The target is a ferritin-like diiron domain-containing protein, possibly a single domain of it. Its site consists of helical surfaces and two adjoining loops, and the binder is a nanobody. All structures and binding outcomes described here are computed predictions, not experimental measurements.

Target sequence: MKDLKGTKTEKNLMEAFAGESQARNKYTYFASKAKKEGYEQIASIFLETAENEKEHAKLHFKKLEGIGNTIDNLKAAAAGENFEWTEMYPRMAKDAREEGFEEIAKMFEGIAEIEKGHEARYQKLLKI

Starting binder: QVKLEESGGGLVQAGGSLRLSCAASERTFSYYNMAWFRQAPGAEREFVAVIRSNGGKTYYADSVKGRFTISRDNAKVTVYLQMNNLKREDTAVYFCAVSPGSAIISGPEFFNYWGQGTQVTVSS

Folding the sequences together gives this model.
């Protein structure tokens, strides 16, 4: 198999994975709104489409070799959660506060605390 | 929080060799994919090599295949780049970078932590 590293195809696969992952999430929120408004068939269609987008995202992620064995995936998840609560969300909260978005800053800080708990949970599983 | 420090750069004649080192501060170093990038004056950072967190599968840019070898020593919390048969076009600042994700992606925008860089200059 030809090596993907440094190719437009590698970048396109990651872009597609991200876009399909976002669409999947958005469609579940659209379905919830449609259901509250009494449009059950439309809500069902959004959910069905969201499931398709999840499967498309998985195809792209597999081509990027994103799924290893369970131990590898736990390590990747723990590292990702650690980055989010130690670097990403604190930086985002600082930026939001400096720009005057105090409620958004507090939201980022609250989510960071949740991600810290997620990392701790993954680390505990790695010790079994 | 991962801090990365590169070393081993310097001036070398074409055809020569250098070994770059990148020391990391984080004990869960084995959880990260590790990469080297380089940046020539006036150019964008370009991918050089990457080694996976889980057993060392490696990937190289075509321009360095067969000449460069990436390796890691998790006990020493260090990644290396052995550069052989150096050419003038290898002249650049070399950066160590890490990604906590499971996928191996060569774009610099997908790496979370970066070192300060070490200069490699290849003369005639």

Residues are numbered sequentially along each chain, without an antibody numbering scheme. Each trial changes the best binder so far, called the working design, and is compared with it.

Trial 1 changes Tyr31 to Leu in CDR1 and Phe110 to Tyr in CDR3. Tyr31 lies against target Lys75, Ala78, Gln123 and Leu126 and hydrogen-bonds to Gln123, while Phe110 touches target Met14. Grafting both changes onto the starting binder improves its predicted grip, and both are kept. Leu31 rests on target Lys75 and Ala79, Tyr110 stays on Met14, and a salt bridge from binder Lys65 to target Asp3 is lost. The smaller leucine may fit the helix better, but neither change is isolated.

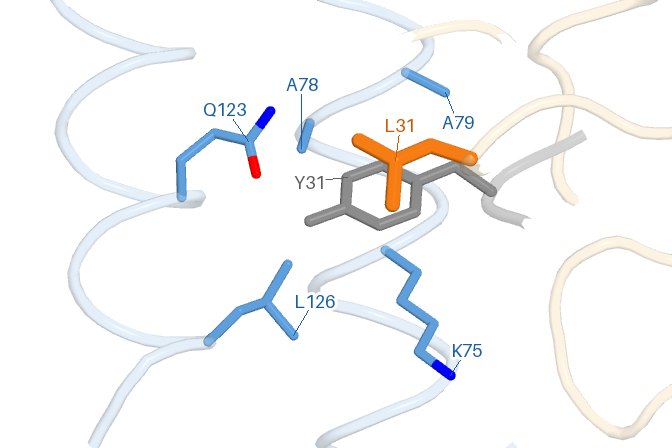
Tyr31 (gray) to Leu (orange), with target Lys75, Ala78, Ala79, Gln123 and Leu126 in blue. These views use one predicted model apiece and draw its polar contacts as dashes; some don't hold up in repeat predictions, and the text doesn't count them.

Trial 2 changes Tyr59 to Pro in CDR2, with Ser106 to Asn and Tyr113 to Gly in CDR3. On the target, Tyr59 touches Lys5 and hydrogen-bonds to Glu65, Ser106 bonds to Gly6 and Glu10, and Tyr113 covers Phe83 and Glu87. In this variant, the predicted interaction is greatly weakened. No reliable pose emerges, and any of the three lost side chains could be responsible.

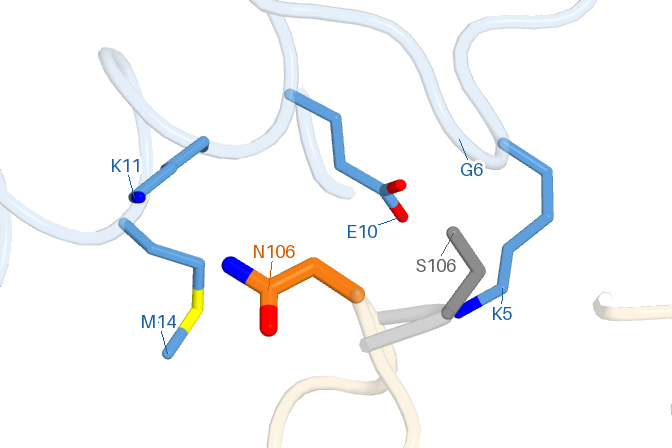
Ser106 to Asn, with target Lys5, Gly6 and Glu10.

Trial 3 changes Ile105 to Leu in CDR3, where the isoleucine meets target Glu10, Met14 and Leu64. Carrying leucine, the nanobody is predicted to be a stronger binder, and it becomes the working design. The same target residues are contacted, so the gain may reflect a better fit when the side chain branches farther from the backbone.

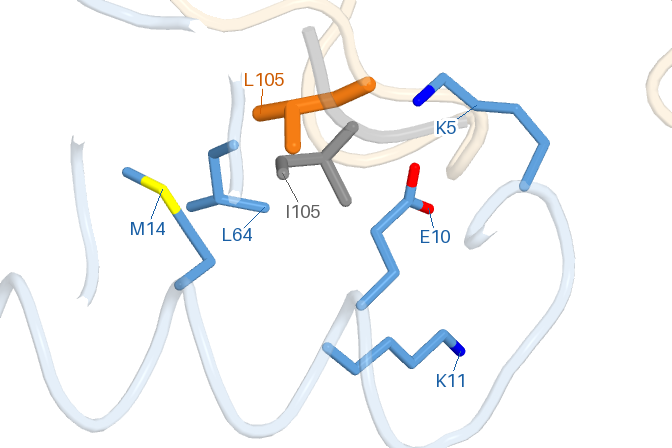
Ile105 to Leu, among target Glu10, Met14 and Leu64.

Trial 4 changes Tyr110 to Gln, replacing the ring on target Met14. With glutamine in place, the binder is expected to bind worse, and tyrosine stays. Gln110 only grazes Met14, and gains elsewhere, including the restored salt bridge to target Asp3, do not compensate. Methionine probably prefers a broad aromatic face to a polar amide.

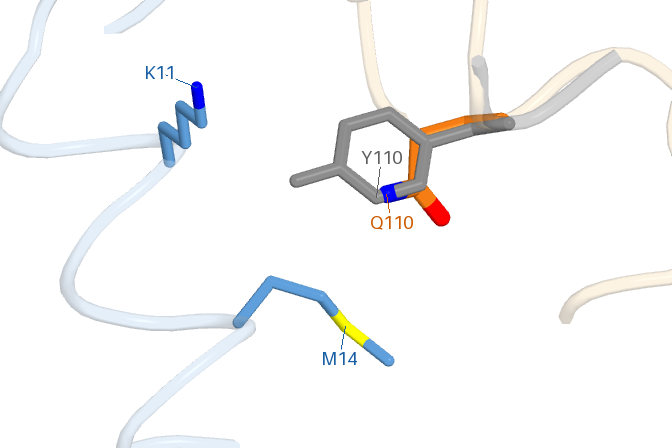
Tyr110 to Gln, beside target Lys11 and Met14.

Trial 5 changes Tyr59 to Lys and, in CDR3, Pro100 to Arg. The tyrosine contacts target Lys5 and Glu65, and the proline sits on target Ala79 and Phe83. The computed outcome is a large loss of binding. The binder cannot be placed with confidence. Lysine may repel target Lys5, or arginine may be too large for the proline's nonpolar seat.

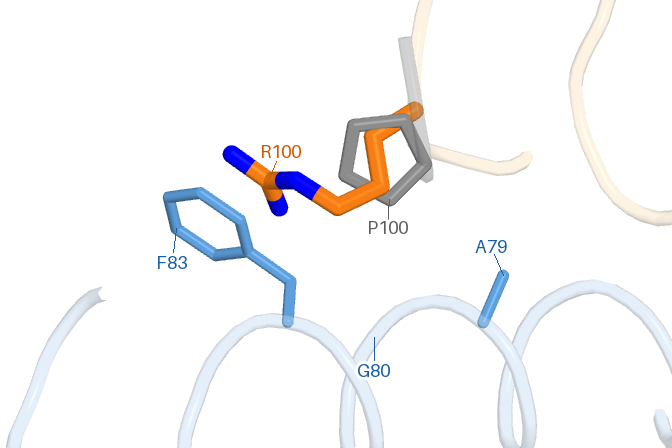
Pro100 to Arg, with target Ala79, Gly80 and Phe83.

Trial 6 changes Tyr32 to Leu in CDR1 and Tyr110, on target Met14, back to Phe. Tyr32 touches target Ala79 and hydrogen-bonds to target Asn82 and the Phe83 backbone. Grafting this pair onto the working design greatly loosens its predicted grip, leaving no dependable pose. Because the starting binder docks with Phe110, suspicion falls mainly on Leu32, whose side chain cannot form hydrogen bonds.

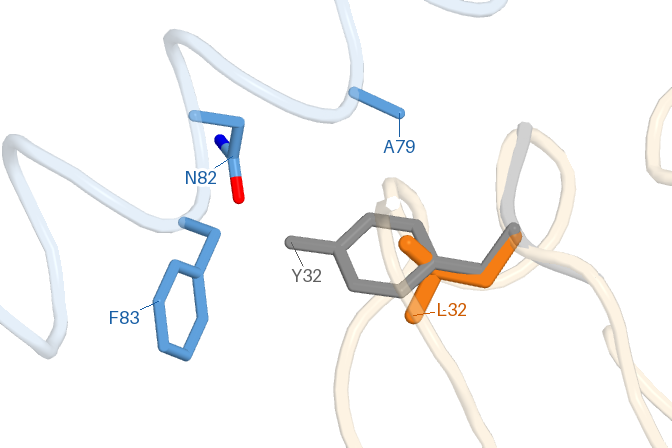
Tyr32 to Leu, near target Ala79, Asn82 and Phe83.

Trial 7 changes Leu105 to Ala, shortening the side chain that meets target Glu10, Met14 and Leu64. In the alanine variant, the modelled interaction is much weaker, and the pose is uncertain. Taken with the isoleucine and leucine results, this suggests that the patch needs a sizeable hydrophobic group to cover it.

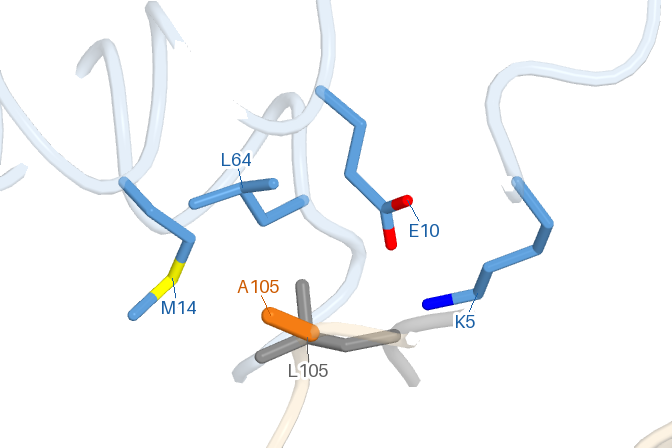
Leu105 to Ala, with target Glu10, Met14 and Leu64.

Trial 8 changes Thr28 to Asn in CDR1 and Tyr59 to Lys. Thr28 hydrogen-bonds to target Asn82, while Tyr59 engages target Lys5 and Glu65. Carrying both, the nanobody is predicted to be a far weaker binder and has no settled pose. Every variant lacking Tyr59 has fared badly, which implicates its ring and hydroxyl, although each also carries another change.

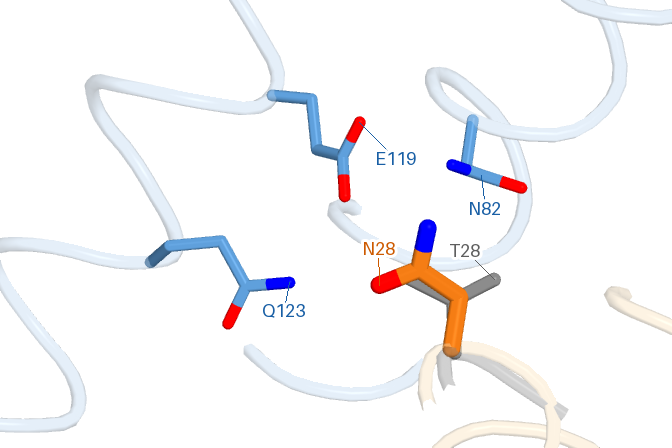
Thr28 to Asn, with target Asn82, Glu119 and Gln123.

Trial 9 changes Gly101 to Arg and Ser102 to Ala in CDR3. The glycine has no stable target contact, and the serine hydrogen-bonds to the backbone of target Gly66. With these in place, the binder is expected to bind better, and both are carried forward. Ala102 nestles against target Phe61 and Gly66, while Arg101 just brushes target Met14. Elsewhere, Leu31 gains target Ala78, Tyr59 adds packing against target Glu65, and binder Lys65 regains its salt bridge. A nonpolar group may suit Phe61, but arginine could also contribute by restricting the loop.

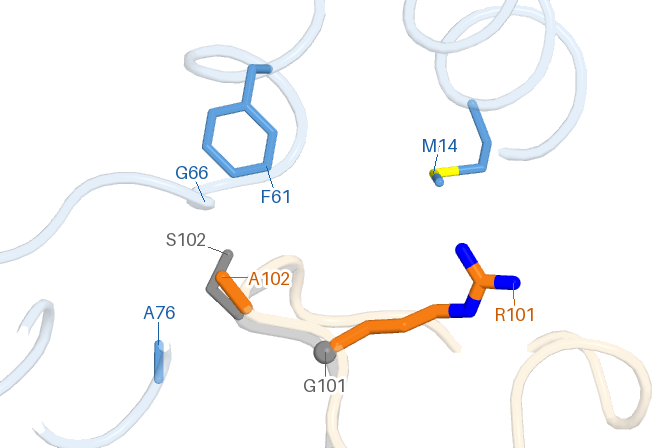
Ser102 to Ala and Gly101 to Arg, with target Met14, Phe61, Gly66 and Ala76.

Trial 10 changes Asn54 to Thr in CDR2, where the asparagine hydrogen-bonds to target Asp72. The outcome is no real change in predicted binding, and the working design stands. Threonine keeps the bond and adds packing against Asp72, suggesting that either small donor serves.

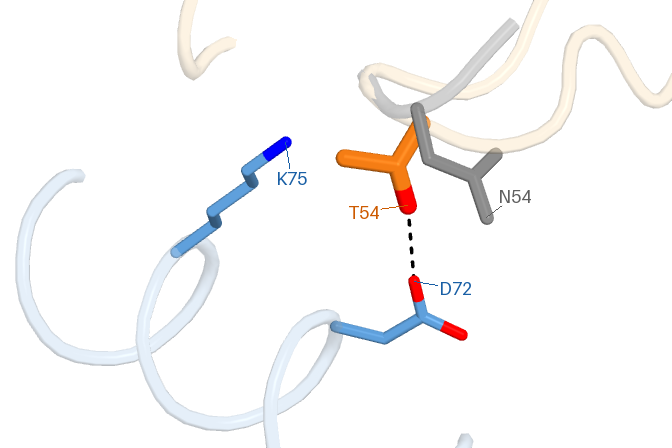
Asn54 to Thr, beside target Asp72 and Lys75.

Trial 11 changes Thr28 to His, at the position that touches and hydrogen-bonds to target Asn82. Grafting histidine onto the working design loosens its modelled grip, so threonine remains. His28 makes the same kinds of contact with Asn82, leaving the loss unexplained.

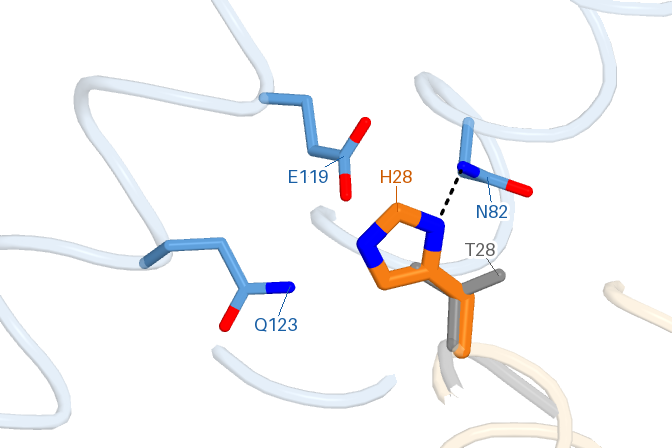
Thr28 to His, near target Asn82, Glu119 and Gln123.

Trial 12 changes Ser106 to Tyr. The serine lies against target Lys5 and hydrogen-bonds to the target's Gly6 backbone and Glu10, reaching the latter through both side chain and backbone. In the tyrosine variant, the predicted interaction is sharply weakened. No trustworthy pose remains, probably because the ring cannot fit where a short hydroxyl makes these bonds.

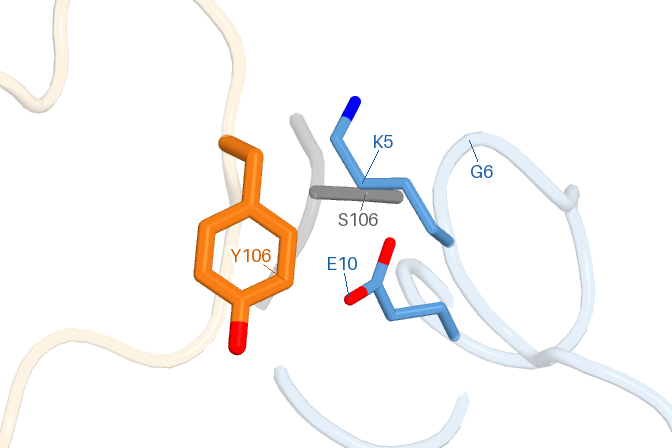
Ser106 to Tyr, with target Lys5, Gly6 and Glu10.

Trial 13 changes Asn54 to Thr and Gly56 to Ser in CDR2, along with Pro100 to Ala. Asn54 bonds to target Asp72, Gly56 has no lasting contact, and Pro100 rests on target Ala79 and Phe83. Carrying all three, the nanobody is predicted to be a stronger binder and becomes the working design. Thr54 keeps the bond and lies against target Ile71, Asp72 and Lys75, Ser56 skims Asp72, and Ala100 retains the proline's partners. Binder Arg52 adds packing against Asp72 and Leu31 reaches target Gln123, while Thr28 loses its hydrogen bond. Since Thr54 alone is neutral, the gain presumably needs one or both of the other changes.

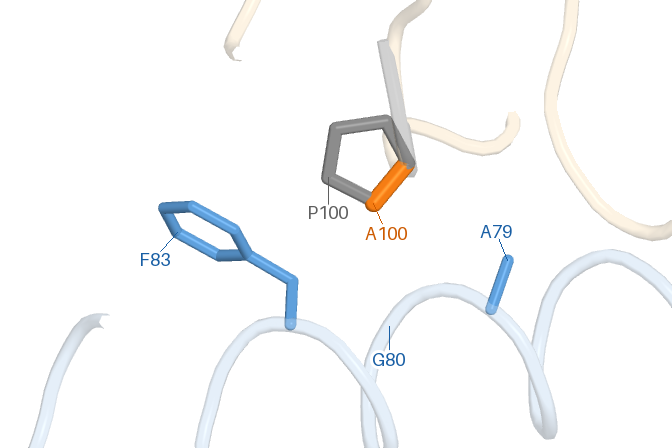
Pro100 to Ala, with target Ala79, Gly80 and Phe83.

Trial 14 changes Thr58 to Ser in CDR2 and Ile104 to Leu in CDR3. Thr58 makes no consistent target contact, whereas Ile104 touches target Glu65 and hydrogen-bonds through its backbone to target Lys5 and Leu64. With both in place, the binder is expected to bind about the same, and neither is adopted. Leu104 preserves these contacts, likely because the bonds do not involve its side chain.

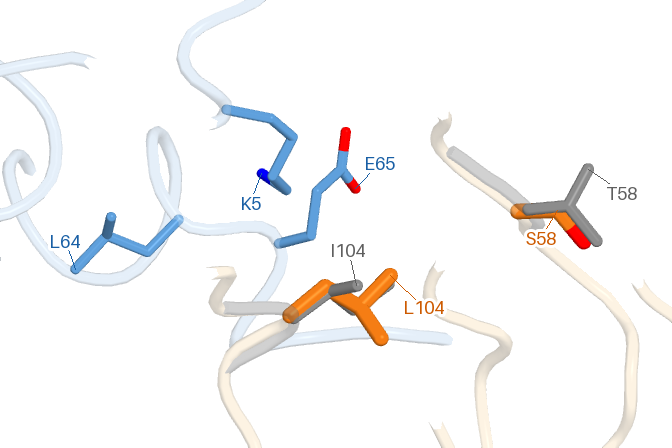
Ile104 to Leu and Thr58 to Ser, with target Lys5, Leu64 and Glu65.

Trial 15 changes Thr58 to Ser and, in CDR3, Pro108 to Glu. Neither original residue engages the target steadily. The computed outcome is essentially unchanged binding, and the pair is set aside. The replacements also lack stable contacts, which probably explains the tolerance.

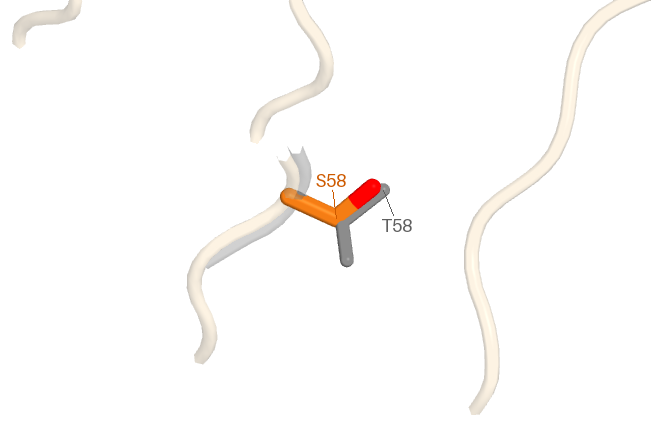
Thr58 to Ser, with no target residue near enough to draw.

Trial 16 changes Ser99 to Thr and Ile104 to Leu, both in CDR3. Ser99 has no persistent contact, and Ile104 meets target Lys5, Leu64 and Glu65. Grafting these onto the working design leaves its predicted grip about the same, and they are not kept. The changed positions behave as before, and an added contact between binder Tyr32 and target Phe83 brings no evident benefit.

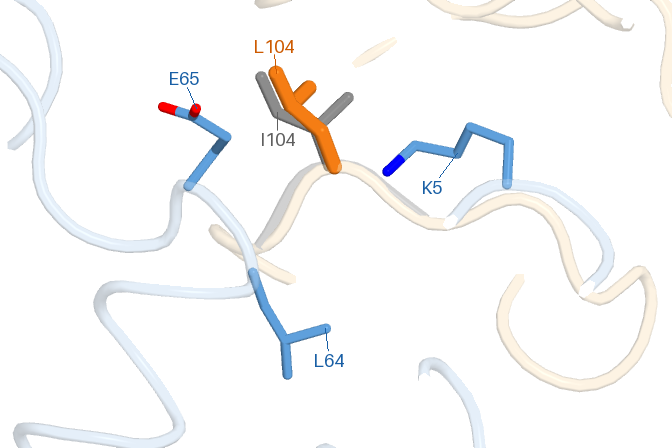
Ile104 to Leu, beside target Lys5, Leu64 and Glu65.

The best design is that of trial 13, which is predicted to bind far better than the start and has a confidently modelled interface. Its changed residues are Leu31, Thr54, Ser56, Ala100, Arg101, Ala102, Leu105 and Tyr110.

Final binder: QVKLEESGGGLVQAGGSLRLSCAASERTFSLYNMAWFRQAPGAEREFVAVIRSTGSKTYYADSVKGRFTISRDNAKVTVYLQMNNLKREDTAVYFCAVSARAAILSGPEYFNYWGQGTQVTVSS

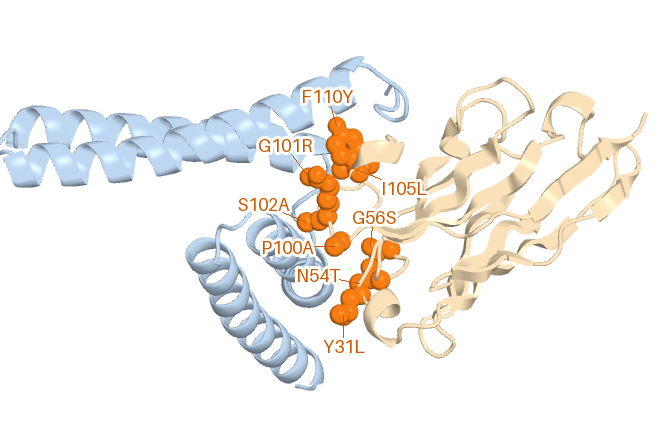
The final complex, with the target in pale blue, the binder in pale orange and side chains that differ from the start as orange spheres.

Against this target, the predictions most clearly favor a CDR3 with leucine at 105 against target Met14 and Leu64, a small hydrogen-bonding serine at 106 beside target Gly6 and Glu10, and an aromatic ring at 110 over Met14. Combined changes suggest, less directly, keeping the binder's tyrosines at 32, 59 and perhaps 113, with leucine at 31 and small nonpolar residues at 100 and 102 facing target Phe83 and Phe61, respectively. A small donor at binder position 54 suits target Asp72, while binder positions 58, 99, 104 and 108 tolerate the changes tried.

The predictions disfavor alanine at 105, tyrosine at 106, glutamine at 110 and histidine at 28. Lysine at 59 and arginine at 100 are also suspect, although neither is tested alone.